# Substitutions in a minibinder against a Flavobacteriales SCP domain-containing protein

An asparagine on one of the target's helices marked the binding site, offering a polar amide close to a tyrosine ring, several basic side chains and a hydrophobic stretch of strand. The target was an SCP domain-containing protein from a Flavobacteriales bacterium, and the binder was a helical minibinder of 89 residues. All structures, and all verdicts on whether binding rose, fell or held, came from computation rather than measurement.

Target sequence: MKPILFIFFSLVIGQPALEKENIDQPSHFSEKLSVMQLNHSLLNTIVFKLINAKRQKKGLDTLEYNAALNQVAQNYQNEFELRRFKNTTSVERKINKNLYKRTKKAGFDGGLVLPIIAEFDALDYDGKSEYYIDRSKTDSEFKLYYGKKPRKNELNPYRKPIEPLNYYAFAQKLIKNLESENRKKLYAKSYKWGGTHLQWHYKSLNKRKIPQIKMIFLLGGFATAGMR

Starting binder sequence: GKLSKELAKYGEDKIDAIEKAKVLESAKKFYEEAKKFLMEAATEEQKKEAEEMVEMADAFIGASEDEDYLAIVKSIAEQLVFFMMDVLS

Here is the predicted structure of the unmutated complex.
Amino acid sequence: MKPILFIFFSLVIGQPALEKENIDQPSHFSEKLSVMQLNHSLLNTIVFKLINAKRQKKGLDTLEYNAALNQVAQNYQNEFELRRFKNTTSVERKINKNLYKRTKKAGFDGGLVLPIIAEFDALDYDGKSEYYIDRSKTDSEFKLYYGKKPRKNELNPYRKPIEPLNYYAFAQKLIKNLESENRKKLYAKSYKWGGTHLQWHYKSLNKRKIPQIKMIFLLGGFATAGMR
Amino acid sequence: GKLSKELAKYGEDKIDAIEKAKVLESAKKFYEEAKKFLMEAATEEQKKEAEEMVEMADAFIGASEDEDYLAIVKSIAEQLVFFMMDVLS
């Protein structure tokens, strides 16, 4: 109910913030997300641009890039690469076990850190048709196809691939998720810095593996901002 | 319509405030107990860790007083609990 009402309200008011955020998009937004290696520089730019446009519209501080927070987010994603998680809550709990110590050790001296964990359907999959995964030996390379998994040595030259979204379509999914699933953290007042890393992960769903992009965004603030 | 939306928003804000107060009370209790324990058990090495824990707890309490949202308060409280467990181990 709440996410549907929020989306409807945004559509009613003409979503000028989202359209304004897209006006500066370079031509590589039409490029597809890479299955092998994401363009992390472009993703970081997109994430900060969209978050800061939303925050600025609400009169909040824009978030400044912080290298220590970025490195910690990347390290968590690397540690999680071989793991599958049921939901974002379980990821957040695992991060919260040592988030303060790790960010401080990495050089973030603000004292206040808050994780935003989000998952994105980043494929053009219809959500219901039968599919199979054709993977490389390293699991870093995958292709999805509609239909039944072929028998050993069977070839189907007419198989229809399921492709990644382009960066423009992905950016729209990203900001919609933040507004609907992470609104409270998106607009948290006490934060001045951010660091993020986005990565492909497999989500386990009914004994099936579905590639998704997971975002770890670490908000950073001063411990003394609300000291009493 | 419009009135119904305003009433739903008001009710949601009241529920969040009540749950935030419960989380804040729990966090303050943990903070006071941790301070007592560390004051009694501190070696030189533990004093350094205790100072970092107090800084984290002060940041939690300050952030919780400034934040109106349950999800944020819960995440900060979770970090505080894990930090205290690490110090006490």

In the starting model, binder helix 4 lay against target R93, N96, K97, Y100 and K101, while helix 3 reached target Y100, K101, L112 and A223. Each variant was made from, and compared with, the best design so far. All substitutions were in the binder.

## M56A

Binder M56, in helix 3, rested against target Y100. Shortening it to alanine decreased predicted affinity, and the starting design was retained. A56 still touched Y100, but a methyl group probably covered less of the surface around the ring than a longer side chain could.

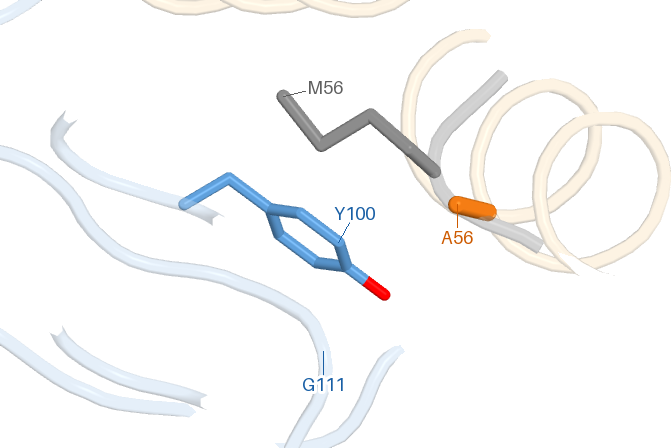
M56A beside target Y100 and G111, with the old side chain in gray, the new one in orange and target residues in blue. Throughout, dashed lines are the polar contacts of just the one model drawn; the text counts only contacts that most of the models share.

## S64I

Binder S64, in the loop after helix 3, had no lasting contact with the target. With isoleucine there, predicted affinity increased, and S64I was carried forward. I64 made no steady contact either, but the binder shifted and its F60 came to lie against target Y100 and L112. The benefit was probably indirect, perhaps arising from a change in the loop that improved this hydrophobic packing.

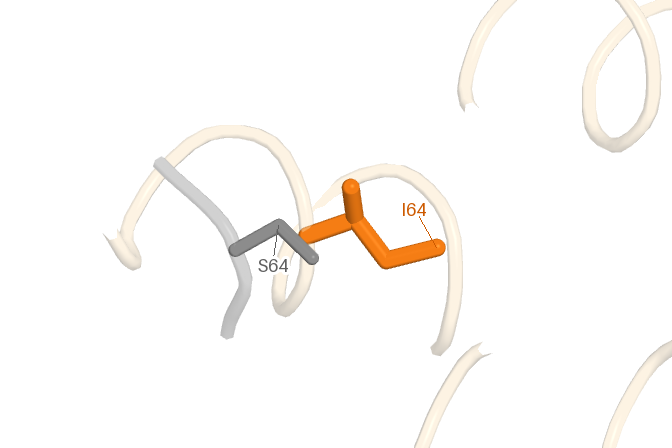
S64I, with no target residue near enough to be drawn.

## D66N

Binder D66, in the same loop, did not consistently touch the target. Replacing its carboxylate with an amide caused a large decrease in predicted affinity, and the variant was discarded. No reliable placement of the binder was obtained. The contacts did not explain this sensitivity, although the charge may have supported the loop's shape or attracted the basic target surface.

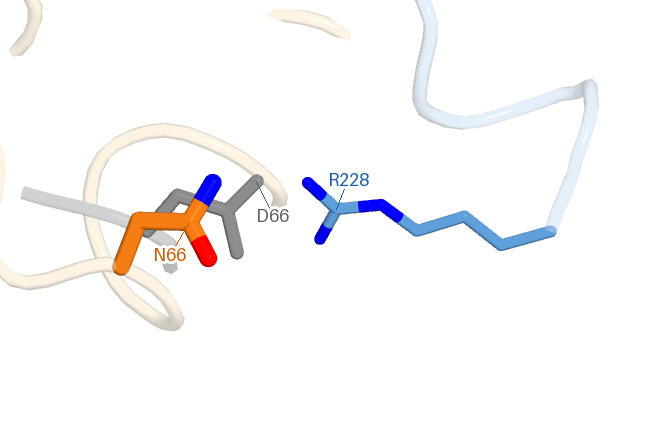
D66N near target R228, with the variant overlaid on the earlier design's pose.

## E52D and Q79L

Binder E52, in helix 3, lay against target K104. Q79, in helix 4, contacted target N96 and L99 and hydrogen-bonded to the backbone of V113. Predicted affinity fell sharply when they became aspartate and leucine, so neither substitution was kept. The model no longer settled on a dependable complex. Leucine cannot form the side-chain hydrogen bond to V113, a plausible cause, but the shortening of E52 may also have contributed.

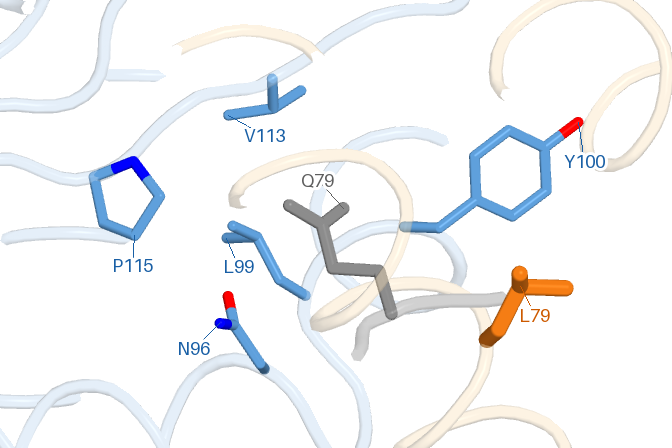
Q79L among target N96, L99, Y100, V113 and P115, with the variant overlaid on the earlier design's pose.

## D13P and S75A

Binder D13, in helix 1, had no regular target partner, whereas S75, in helix 4, hydrogen-bonded to target E92 and N96. The proline and alanine pair was dropped after a large decrease in predicted affinity. The binder's position became uncertain. Alanine removed the bonding hydroxyl, and proline tends to disrupt helices, so either substitution could have been responsible.

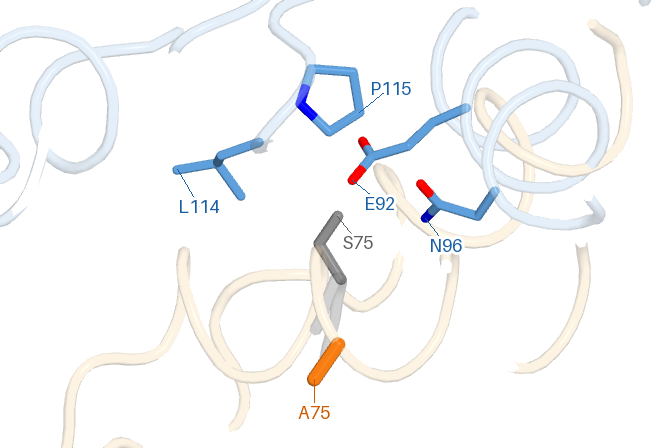
S75A beside target E92, N96, L114 and P115, with the variant superimposed on the earlier design's pose.

## K2R and Q79R

This variant placed arginine at binder K2, a helix 1 residue without steady target contact, and at Q79, which touched target N96 and L99 and bonded to the V113 backbone. Predicted affinity decreased greatly, and the best design so far stood. No trustworthy binding arrangement emerged. Arginine can donate hydrogen bonds, but its length and charge probably fitted poorly where the neutral amide had sat. The milder K2R was not tested separately.

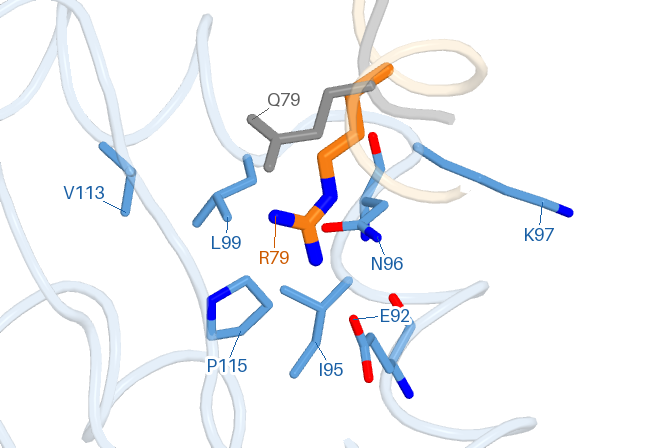
Q79R among target E92, I95, N96, K97, L99, V113 and P115, with the variant overlaid on the earlier design's pose.

## E6H and E52V

Binder E6, in helix 1, had no persistent target contact, and E52 leaned on target K104. Histidine and valine at these positions left predicted affinity essentially unchanged and were not adopted. H6 stayed out of the interface, and V52 only grazed target Y100. Binder E12 gained contact with target K184, while F60 lost Y100 and A63 lost L112. These changes may have offset one another, and glutamate at position 52 appeared dispensable in this setting.

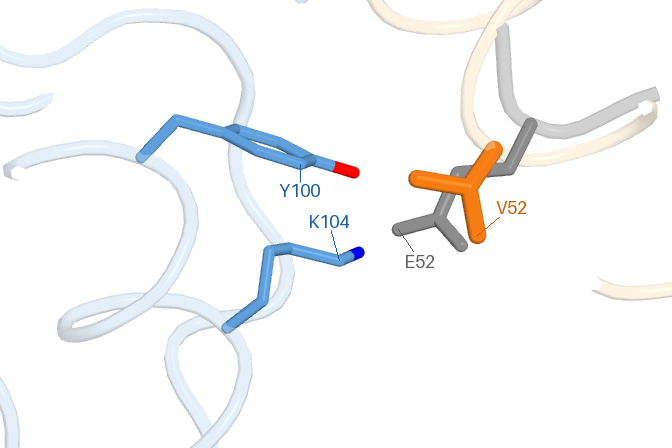
E52V beside target Y100 and K104.

## E65K and E67D

Binder E65 and E67 lay in the loop between helices 3 and 4, and neither held a steady target contact at this stage. Changing them to lysine and aspartate increased predicted affinity, and both substitutions joined S64I.

K65 hydrogen-bonded to the backbone of target G226, and D67 brushed the target loop from A188 to Y191. Binder E55 gained a hydrogen bond to target Y100, while binder K28 touched target M227 and binder D58 bonded to its backbone. F60 lost its contacts with target Y100 and L112. The added hold on the target's C-terminal tail may have outweighed that loss, but the credit could not be divided between the substitutions.

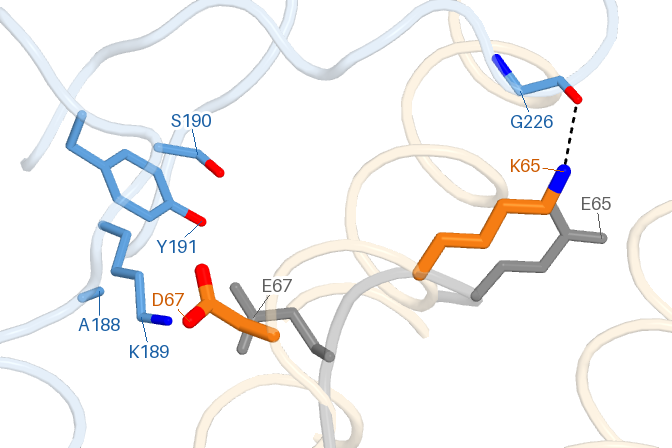
E67D and E65K with target A188, K189, S190, Y191 and G226.

## Y69R and F82M

Binder Y69, in the loop before helix 4, rested on target K184, and F82, within that helix, lay across target R93, N96 and K97. Substituting arginine and methionine produced a steep decrease in predicted affinity, and the pair was rejected. R69 touched and hydrogen-bonded to target S190 instead of K184, while M82 kept N96 and K97 but lost R93. Binder E52 also left target Y100, and the S75 backbone lost a hydrogen bond to N96. Aromatic rings pack well against lysine and arginine side chains, so the removal of either ring may have mattered.

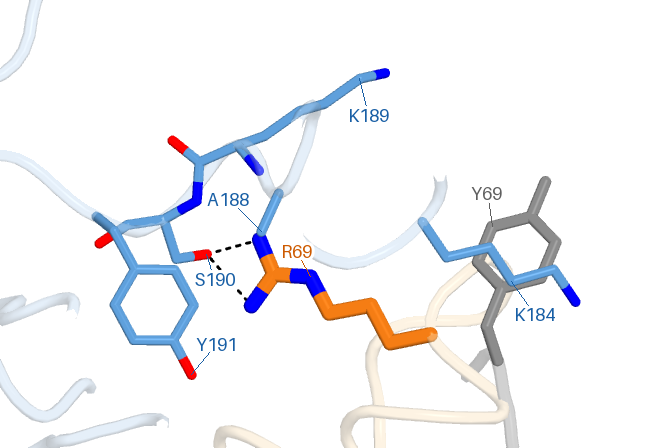
Y69R near target K184, A188, K189, S190 and Y191.

## M53F and A63S

Both positions lay in binder helix 3, where M53 had no stable target contact and A63 touched target L112. Predicted affinity increased with phenylalanine and serine, making this variant the best design so far.

F53 settled against target Y100 and L112, whereas S63 made no steady contact. The binder shifted, forming salt bridges from its D16 and E19 to target R93 and from E52 to target K104. It gave up the contacts of K28 and Y31 with target M227 and of E52 with Y100. The new ring and charge pairs offered a likely explanation, though neither substitution was examined alone.

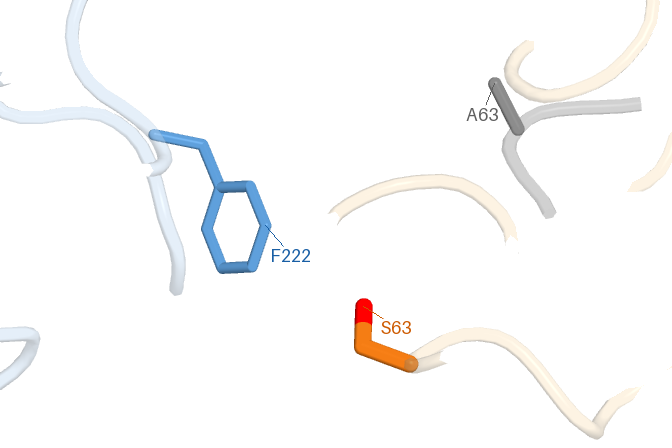
A63S near target F222, with the old binder overlaid on the new pose.

## M56Y

Binder M56 now contacted target Y100, G111 and L112. Tyrosine made little difference to predicted affinity, so methionine stayed. Y56 kept G111 and L112 but exchanged Y100 for F222, and binder E52 gained a hydrogen bond to Y100. The ring apparently redistributed the packing without improving it.

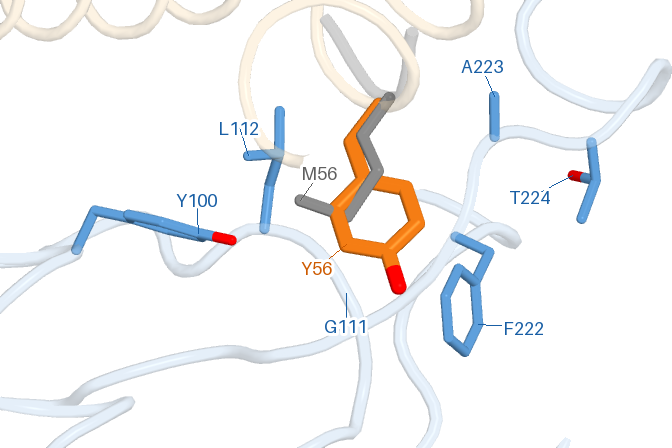
M56Y among target Y100, G111, L112, F222, A223 and T224.

## L80M

Binder L80, in helix 4, made no sustained contact with the target. A large decrease in predicted affinity followed its replacement with methionine, and leucine was retained. M80 also lacked steady contact, but the binder moved, breaking the salt bridges of D16 and E19 with target R93 and separating F53 from target Y100. Leucine may have supported the internal packing that aligned the binder's helices.

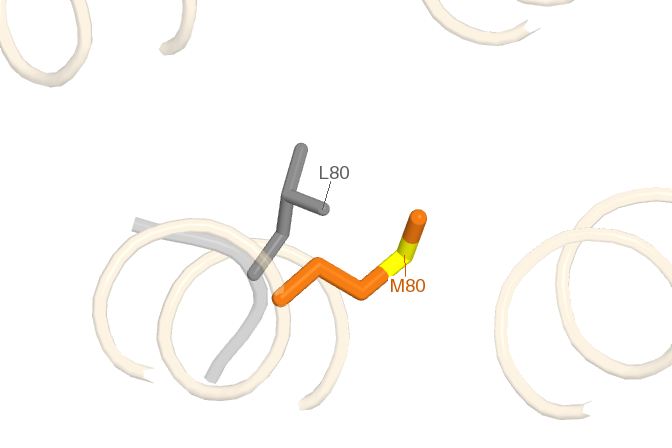
L80M, with no target residue close enough to be shown.

## K20N and M56Y

Here asparagine replaced binder K20, a helix 1 residue with no regular target contact, and tyrosine replaced M56 beside target Y100, G111 and L112. Predicted affinity remained about the same, and the pair was not taken forward. N20 did not engage the target, and Y56 again touched G111, L112 and F222. Binder E52 bonded to target Y100 but also approached the like charge of target D109. Comparison with M56Y alone suggested that K20N had little effect.

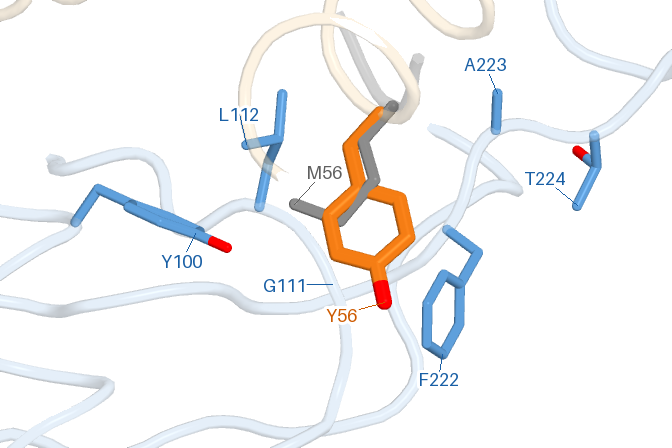
M56Y, in the variant also carrying K20N, with target Y100, G111, L112, F222, A223 and T224.

## M56Q

Glutamine, polar but similar in length, replaced binder M56 against target Y100, G111 and L112. Predicted affinity held roughly level, and the best design so far was unchanged. Q56 touched G111 and L112 but no longer Y100. Together with the alanine and tyrosine results, this suggested that sufficient size mattered more here than specific chemistry, although alanine had been tested in an earlier design.

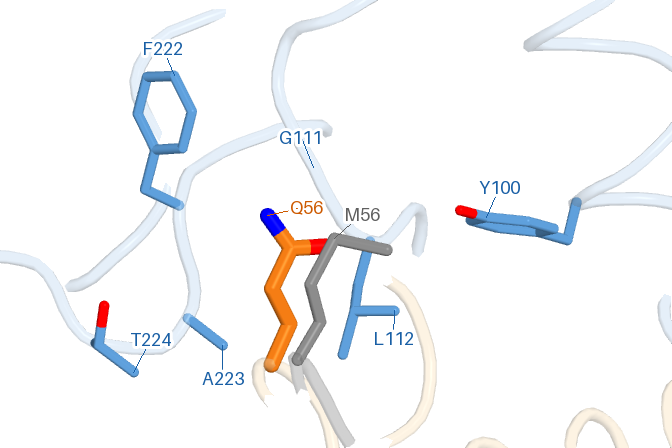
M56Q with target Y100, G111, L112, F222, A223 and T224.

## E55W and Q79L

Binder E55, in helix 3, had no steady target partner in this pose. Q79 lay against target N96 and L99 and hydrogen-bonded to N96 and the V113 backbone. With tryptophan and leucine in their places, predicted affinity decreased sharply, and both were discarded. The complex could not be modelled with confidence. Loss of the Q79 amide was again a likely cause, though the bulky tryptophan could not be excluded.

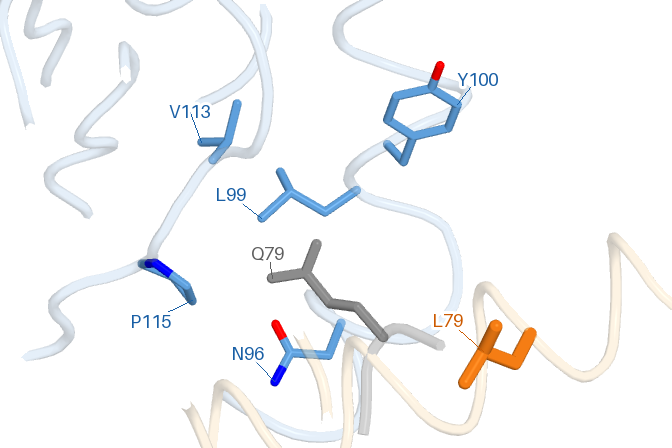
Q79L beside target N96, L99, Y100, V113 and P115, with the variant superimposed on the earlier design's pose.

## E52Y and S75Q

Binder E52 formed a salt bridge with target K104, and S75 hydrogen-bonded to target E92 and N96. Tyrosine and glutamine brought a large decrease in predicted affinity and were not retained. Y52 lay against target Y100, while Q75 touched N96, L114 and P115 without the serine's hydrogen bonds. The binder shifted: E78 gained a salt bridge with target R93, but Q79 lost L99 and F82 lost R93. Glutamine may have been too long to preserve the polar network, although the lost K104 salt bridge could also have contributed.

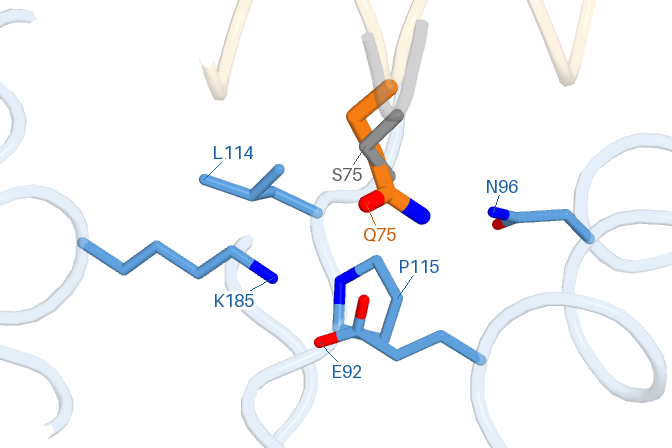
S75Q among target E92, N96, L114, P115 and K185.

## The final design and the target's preferences

The best design overall carried M53F, A63S, S64I, E65K and E67D. Its predicted affinity was far higher than that of the starting design, and its interface was modelled with confidence.

Final binder sequence: GKLSKELAKYGEDKIDAIEKAKVLESAKKFYEEAKKFLMEAATEEQKKEAEEFVEMADAFIGSIKDDDYLAIVKSIAEQLVFFMMDVLS

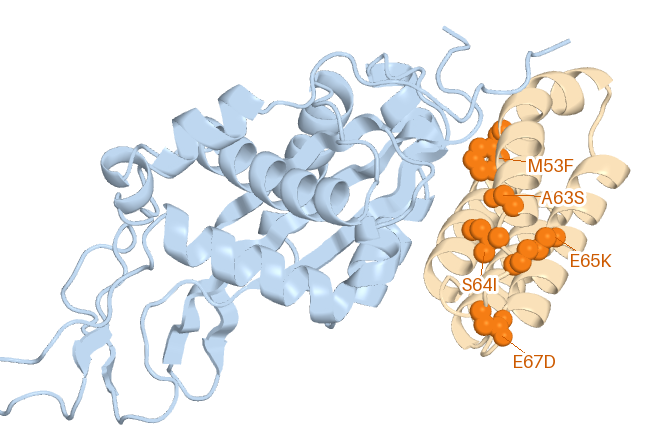
The whole final complex, with the target in pale blue, the binder in pale orange and side chains that differ from the start as orange spheres.

The predictions favored a polar center on binder helix 4, where S75, E78 and Q79 hydrogen-bonded to target N96. A small hydroxyl at position 75 also reached target E92, and a neutral amide at 79 reached the V113 backbone. Every variant altering either position had far lower predicted affinity, although each carried a second substitution.

Around this center, the models favored aromatic and hydrophobic packing. Binder F53 and F83 met target Y100, while F53, F60 and I76 covered L112, and I72 lay against L114 and K185. F82 rested across target R93, N96 and K97, and Y69 against K184. Position 56 accepted methionine, tyrosine or glutamine. At the rim, acidic binder residues paired with basic target residues: D16 and E19 with R93, E52 with K104, D68 with K184, and D86 with K101.

The predictions argued against replacing S75 or Q79, trimming position 56 to alanine, or removing the rings of Y69 and F82 together. They also favored keeping I64, D66 and L80, positions where a single substitution changed predicted affinity even though the residue had no steady contact with the target.